# Editing a minibinder against a DUF3489 domain-containing protein

The binder covers one helix of the target, together with the loop leading into it and a patch near the N-terminus. This surface sets small alanine, serine and glycine residues among aromatic and positively charged ones. The target is a DUF3489 domain-containing protein from Pseudomonadota, and the design is an 83-residue minibinder.

Target sequence: MTKLGQIHALLASPSGASLATLCDATGWQSHSVRAALTGLRKGGKVIEKSKGEDGTTLYRLVAKTEAGQ

Starting binder: SNEDRYSAAEFLEMLEELFDDEDEEDPFIGEMKRLLKRVVKGGDPEAKREFKRYLREGFSDVVEEDDADKVADRLIERIAKRN

A model of the two together, with the target as the first chain:
Amino acid sequence: MTKLGQIHALLASPSGASLATLCDATGWQSHSVRAALTGLRKGGKVIEKSKGEDGTTLYRLVAKTEAGQ
Amino acid sequence: SNEDRYSAAEFLEMLEELFDDEDEEDPFIGEMKRLLKRVVKGGDPEAKREFKRYLREGFSDVVEEDDADKVADRLIERIAKRN
């Protein structure tokens, strides 16, 4: 599985993923992962950001029907 | 061409969008934006060298080194045209 595929899979999980989790899974630097998130958005994916209890940003893919009406 | 790498054109578009994100708080991206402003506003050759170095070293996971330099030049040109 490609690194981009790993990112996509982690983002698709119900809880999504933190940047640290994405970096650990891929071995990529944080700004490379951020660029990949941008690439997914340009490809039509909707990625939401949320904050965990400790202030950690979580990224999660959102289904189009959930995100919009 | 590589499974995990973007073409120069793809990467340029991705960087423009990444740099336009006002909510982005990554310190590495922040420093690149600062250097880019010095290049665009003042034509600072040292800032340009550092910006290219950040791009080559920081995005080696996702773009070829030669493409990173081309993207840097194209991005500087596009930003200068906006202003």
């Amino acid at each position: 599985m490609t690194k981009l595929g790993q990112i996509h899979a982690l983002l698709a999980s119900p809880s999504g993923a933190s940047l640290a989790t994405l970096c650990d899974a891929t071995g990529w630097q944080s700004h490379s992962v951020r660029a990949a998130l941008t690439g997914l958005r340009k490809g039509g994916k909707v990625i939401e950001k949320s904050k965990g209890e400790d202030g950690t940003t979580l990224y999660r893919l959102v289904a189009k029907t959930e995100a919009g009406q | 061409s590589n499974e995990d790498r973007y073409s120069a054109a793809e990467f340029l578009e991705m960087l423009e969008e990444l740099f336009d994100d006002e909510d982005e708080e990554d310190p590495f991206i922040g420093e690149m934006k600062r250097l880019l402003k010095r290049v665009v506003k003042g034509g600072d050759p040292e800032a340009k060298r550092e910006f290219k170095r950040y791009l080559r070293e920081g995005f080696s996971d996702v773009v070829e080194e030669d493409d990173a330099d081309k993207v840097a030049d194209r991005l500087i040109e596009r930003i200068a045209k906006r202003n």

Every structure and outcome here reflects how a computational model sees the interface, and none is a laboratory measurement. Each round edits the parent sequence, meaning the best design so far, and is compared with it.

## Round 1: Y6D/E24N

Both edits fall in binder loops, where Y6 rests against target L4 and E24 forms a salt bridge with target R34. Predicted binding is greatly reduced. The variant cannot be placed reliably on the target. Swapping an aromatic ring for a charge beside leucine may be costly, but the two edits cannot be separated.

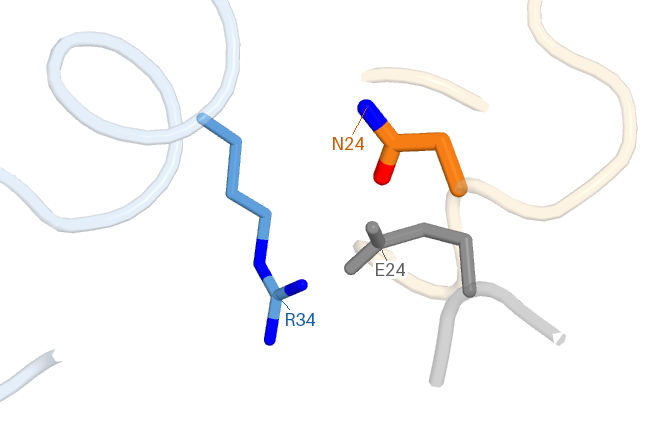
E24N beside target R34, with the old side chain in gray, the new one in orange and target residues in blue. Here and below, any dashes link polar atoms that lie close in one sampled model; only those that persist from model to model count as bonds in the text.

## Round 2: E17D/E24Y

E17, in the binder's first helix, touches target T38 and pairs with target K42, while E24 pairs with target R34. The variant is predicted to bind worse. D17 keeps the same partners, and Y24 lies against R34 without a salt bridge. The shorter aspartate, the bulky tyrosine or both may fit less comfortably.

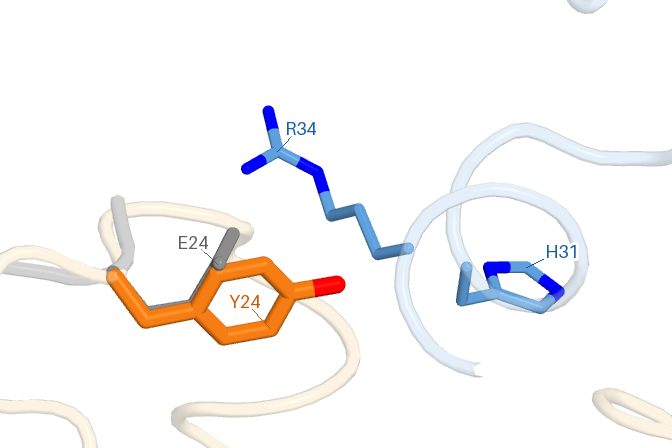
E24Y with target H31 and R34.

## Round 3: D26R/F59L

Binder loop residue D26 makes a hydrogen bond to target S30 and a salt bridge to target R34. F59, in the binder's third helix, sits against target H31, S32 and A35. Together the edits are predicted to be deleterious, and no dependable binding arrangement emerges. Arginine could repel R34, and leucine may cover the helix less fully than phenylalanine.

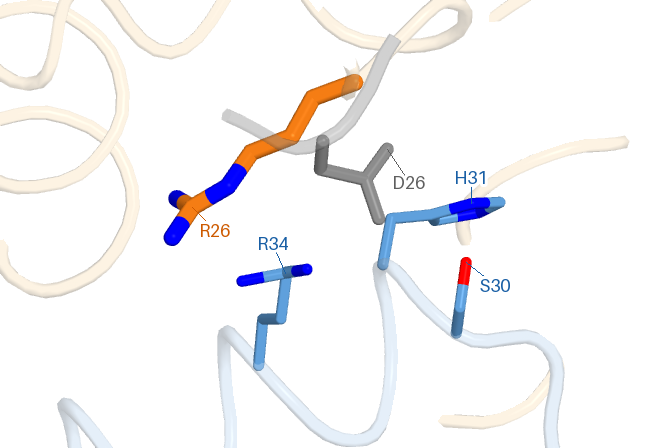
D26R with target S30, H31 and R34.

## Round 4: E24V/D61P

Two acidic loop residues change. Binder E24 pairs with target R34, while D61 touches target W28 and hydrogen-bonds to target S32 and the Q29 backbone. Predicted binding is greatly improved, and both edits enter the parent sequence.

V24 still touches R34 and P61 still touches W28, but the polar bonds at both positions are gone. Binder D23 gains a salt bridge to target K49. Proline may stiffen its loop against the tryptophan ring, and removing two charges may lower the cost of shedding water, though neither edit can be credited alone.

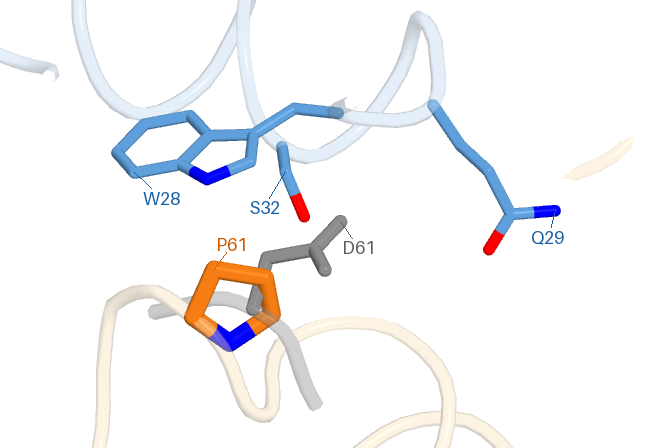
D61P with target W28, Q29 and S32.

## Round 5: Y6E

In the new parent sequence, binder Y6 lies against target L4 and G39. With glutamate there, the design is predicted to bind much worse. E6 loses L4 and only grazes G39, suggesting that a flexible, charged side chain poorly replaces the ring on this nonpolar patch.

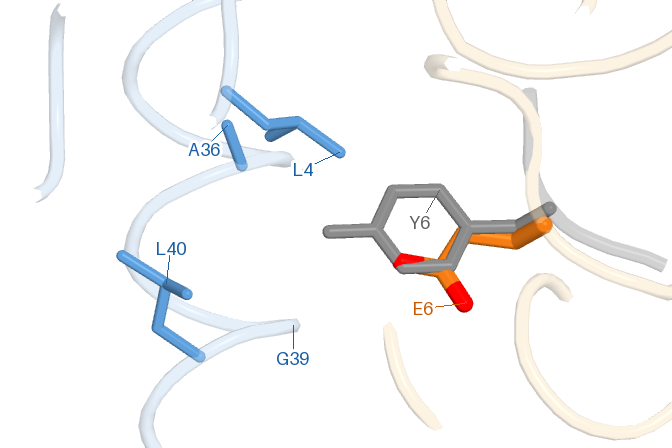
Y6E with target L4, A36, G39 and L40.

## Round 6: L18F

L18, in the binder's first helix, contacts target R34 and A35. The edit is predicted to be strongly deleterious, leaving the binder's placement uncertain. Both side chains are hydrophobic, so shape is the likely problem: a rigid ring may not fit where leucine does.

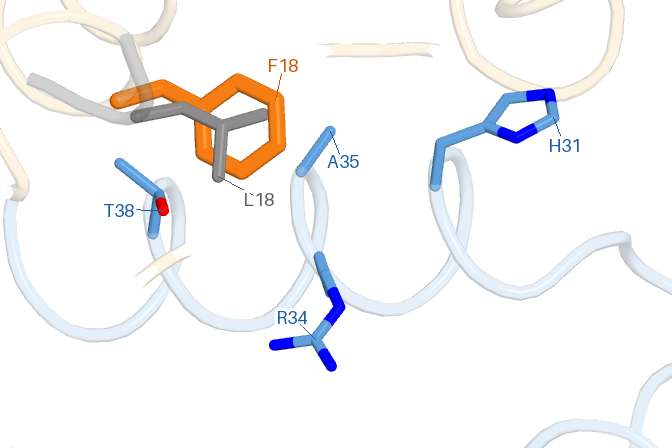
L18F with target H31, R34, A35 and T38.

## Round 7: M14Q/E17V

On the same binder helix, M14 spans target A35, T38, G39 and K42, and E17 touches T38 and pairs with K42. Predicted binding is reduced. Q14 retains only T38 and G39, V17 keeps T38 without the salt bridge, and binder L18 loses target A35. Thinner nonpolar coverage and the missing charge pair may both contribute.

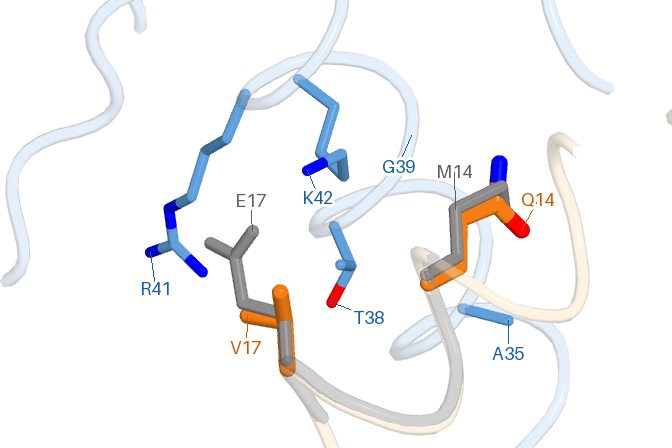
M14Q/E17V with target A35, T38, G39, R41 and K42.

## Round 8: E17W/D26L

Binder E17 and D26 form salt bridges with target K42 and R34, respectively, and D26 also bonds to target S30. The variant is predicted to bind far worse, and its contacts cannot be assigned with confidence. Neither hydrophobic replacement can pair with a positive charge as a carboxylate does, which plausibly contributes.

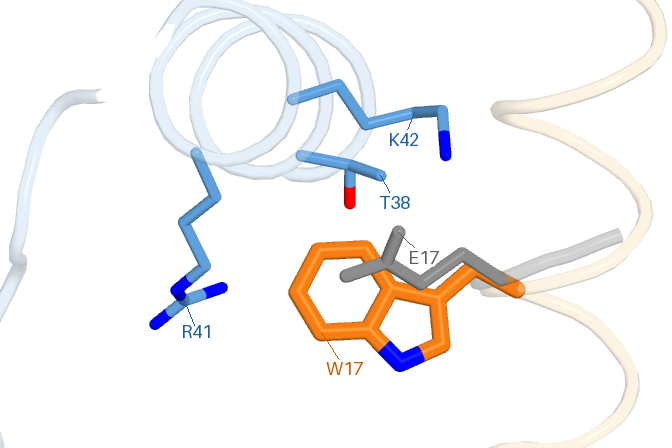
E17W laid onto the parent's pose, with target T38, R41 and K42.

## Round 9: E13H/P61R

E13, in the binder's first helix, touches target K42, and binder P61 leans on target W28. Predicted binding is sharply reduced, with no trustworthy model of the complex. Both edits make the binder less negative against a basic surface, and arginine also removes proline's backbone restraint. Either effect could matter.

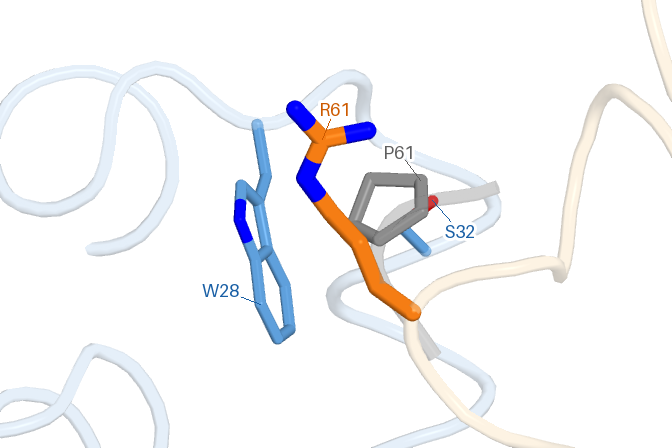
P61R with target W28 and S32.

## Round 10: D26E/F59M

Binder D26 engages target S30 and R34, while F59 covers target H31, S32 and A35. The pair is predicted to be highly deleterious, and the binding geometry is unresolved. Since charge and hydrophobic character are preserved, aspartate's short reach, phenylalanine's flat ring or both probably matter.

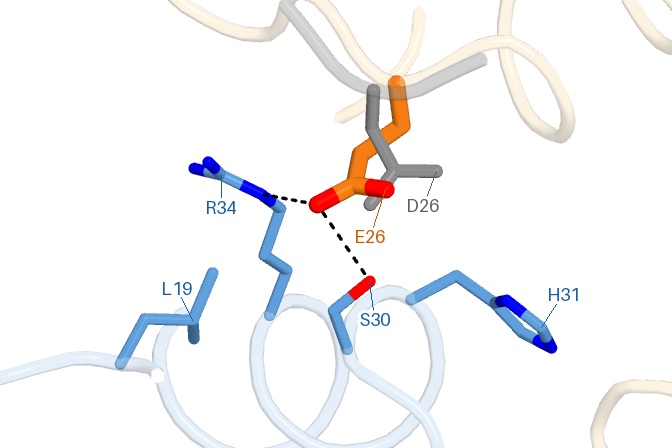
D26E with target L19, S30, H31 and R34.

## Round 11: F28A

F28, in the binder's second helix, rests on target H31. The alanine variant is predicted to bind much worse. A28 still touches H31, and binder P61 adds a contact with target S32, so the contacts alone do not explain the drop. A methyl group probably covers less of the histidine and may support the binder's fold less well.

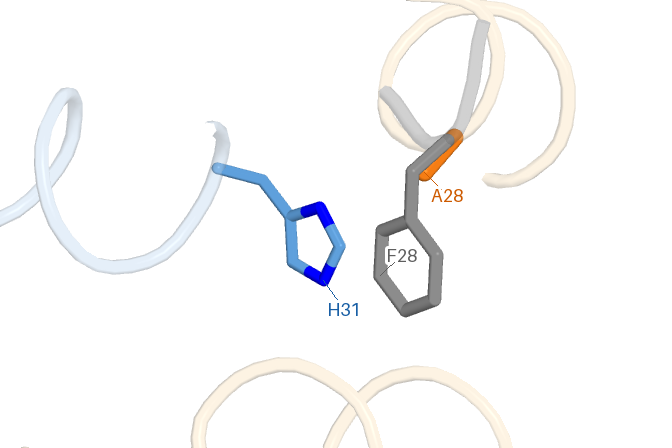
F28A with target H31.

## Round 12: D4W/E25Y

Binder loop residue D4 hydrogen-bonds to the backbone of target K3 and L4 and also touches target W28. E25, in another binder loop, only brushes target R34. Predicted binding is greatly reduced.

W4 keeps just a contact with L4, and Y25 remains peripheral. Binder Y6 leaves target L4 to bond with the backbone of target A35 and G39, while binder M14 loses G39 and L18 loses A35. Losing aspartate's grip on the start of a target helix may shift the interface, although E25Y could share responsibility.

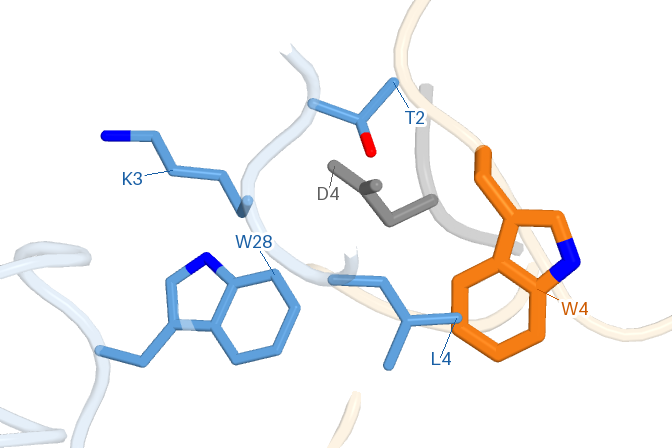
D4W with target T2, K3, L4 and W28.

## Round 13: V62L

V62, in the loop after the binder's third helix, touches target W28. The edit is predicted to be beneficial and joins the parent sequence. L62 keeps W28 and reaches target S32 and A35. Binder D26 gains target H31, while binder M14 loses A35. The longer leucine appears to fill space that valine leaves open.

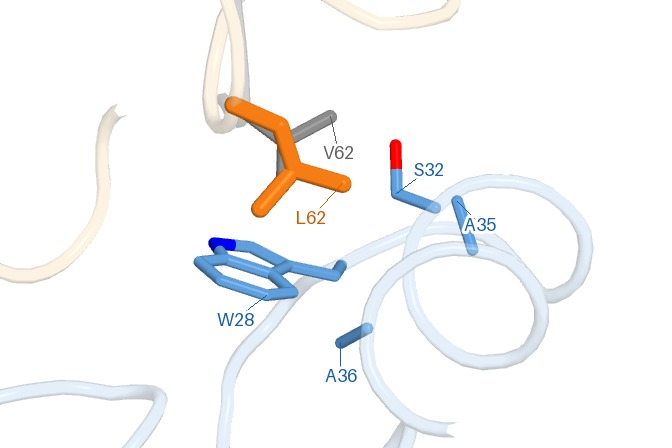
V62L with target W28, S32, A35 and A36.

## Round 14: L12V/M14I

In the binder's first helix, L12 has no consistent target contact, and M14 now touches only target G39. The variant is predicted to bind better and becomes the parent sequence. I14 contacts target A35, T38 and G39, binder F11 gains A35, and V12 stays off the interface. Branched isoleucine may sit more snugly over these small residues, though an indirect effect of L12V remains possible.

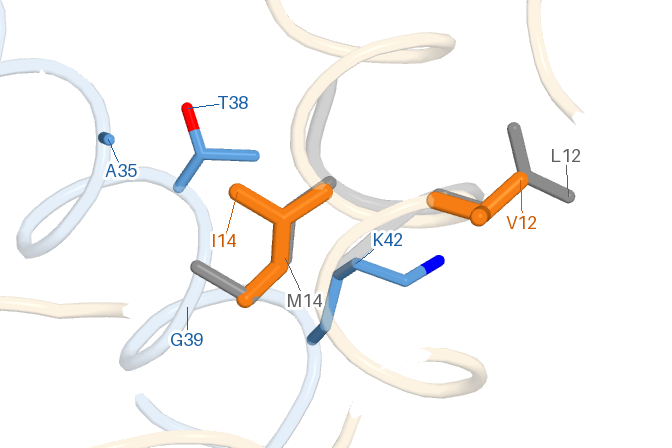
L12V/M14I with target A35, T38, G39 and K42.

## Round 15: I14A

Binder I14 covers target A35, T38 and G39. With alanine in its place, predicted binding is strongly reduced. A14 reaches only T38, and binder Y6 picks up target A36 and G39, including a hydrogen bond to the A36 backbone. This shallow surface seems to need the binder to supply hydrophobic bulk.

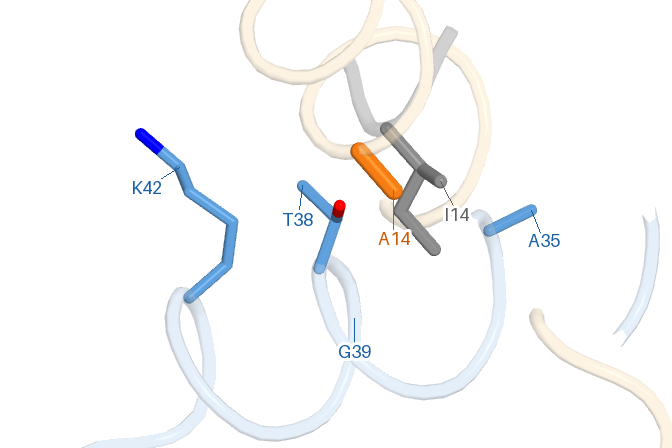
I14A with target A35, T38, G39 and K42.

## Round 16: F59D

The ring of binder F59 lies across target H31, S32 and A35. Aspartate here is predicted to be severely deleterious. D59 makes no lasting target contact, and binder G58 loses its backbone hydrogen bond to S32. The ring likely both covers the helix and holds the neighboring backbone in position.

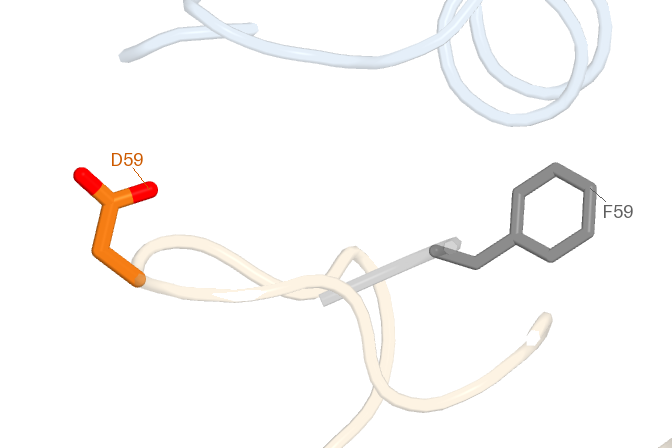
F59D with the old binder laid onto the new pose, and no target residue close enough to draw.

## Round 17: Y6W/L18K

Binder Y6 touches target L4, and binder L18 touches target R34 and A35. The variant is predicted to bind far worse. W6 adds target A36 and G39, while K18 keeps R34 but trades A35 for T38. Binder F11 loses target A35, V24 loses R34, and D23 loses its salt bridge to target K49. A positive charge beside R34 may unsettle this region, but the larger ring at position 6 could also contribute.

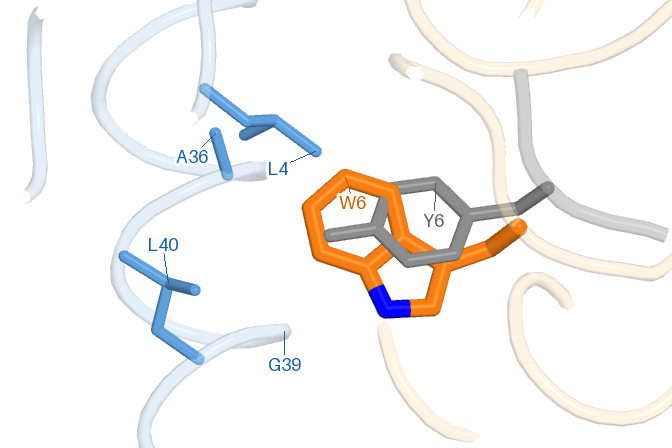
Y6W with target L4, A36, G39 and L40.

## The resulting design: L12V/M14I/E24V/D61P/V62L

The best design carries the edits from rounds 4, 13 and 14. It is predicted to bind far better than the starting binder, and its interface is modelled with confidence.

Final binder: SNEDRYSAAEFVEILEELFDDEDVEDPFIGEMKRLLKRVVKGGDPEAKREFKRYLREGFSPLVEEDDADKVADRLIERIAKRN

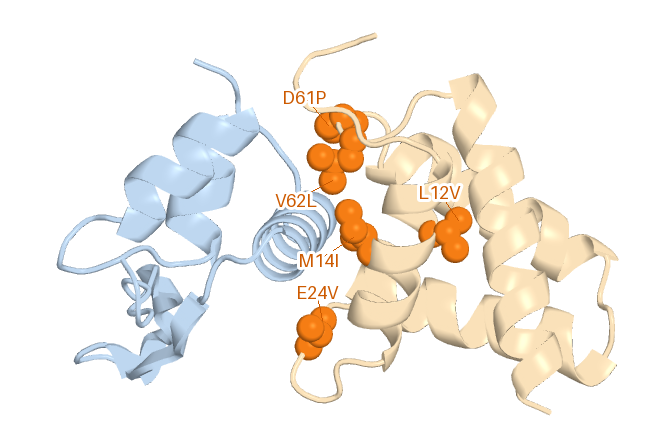
The final complex, with the target in pale blue, the binder in pale orange and side chains that differ from the start as orange spheres.

## What this target wants from a binder

The predictions favor a closely fitted hydrophobic center over the target helix from H31 to G39. On the binder, this means phenylalanine at 28 and 59, isoleucine at 14 and leucine at 18, with tyrosine at 6 against target L4. Beside target W28, they favor leucine over valine at 62, and proline at 61, whose predicted benefit is seen only together with valine at 24.

Around that center, the favored design keeps acidic side chains: binder D4 at the backbone of target K3 and L4, D26 at target S30 and R34, E17 at target K42, and D23 at target K49. Their individual importance is less certain because none is edited alone, and the best design does without the salt bridge at 24.

The predictions argue against shrinking binder positions 14 or 28 to alanine, putting an acid at 6 or 59, and enlarging 18 to phenylalanine. Paired edits also suggest avoiding new positive charges against this basic surface.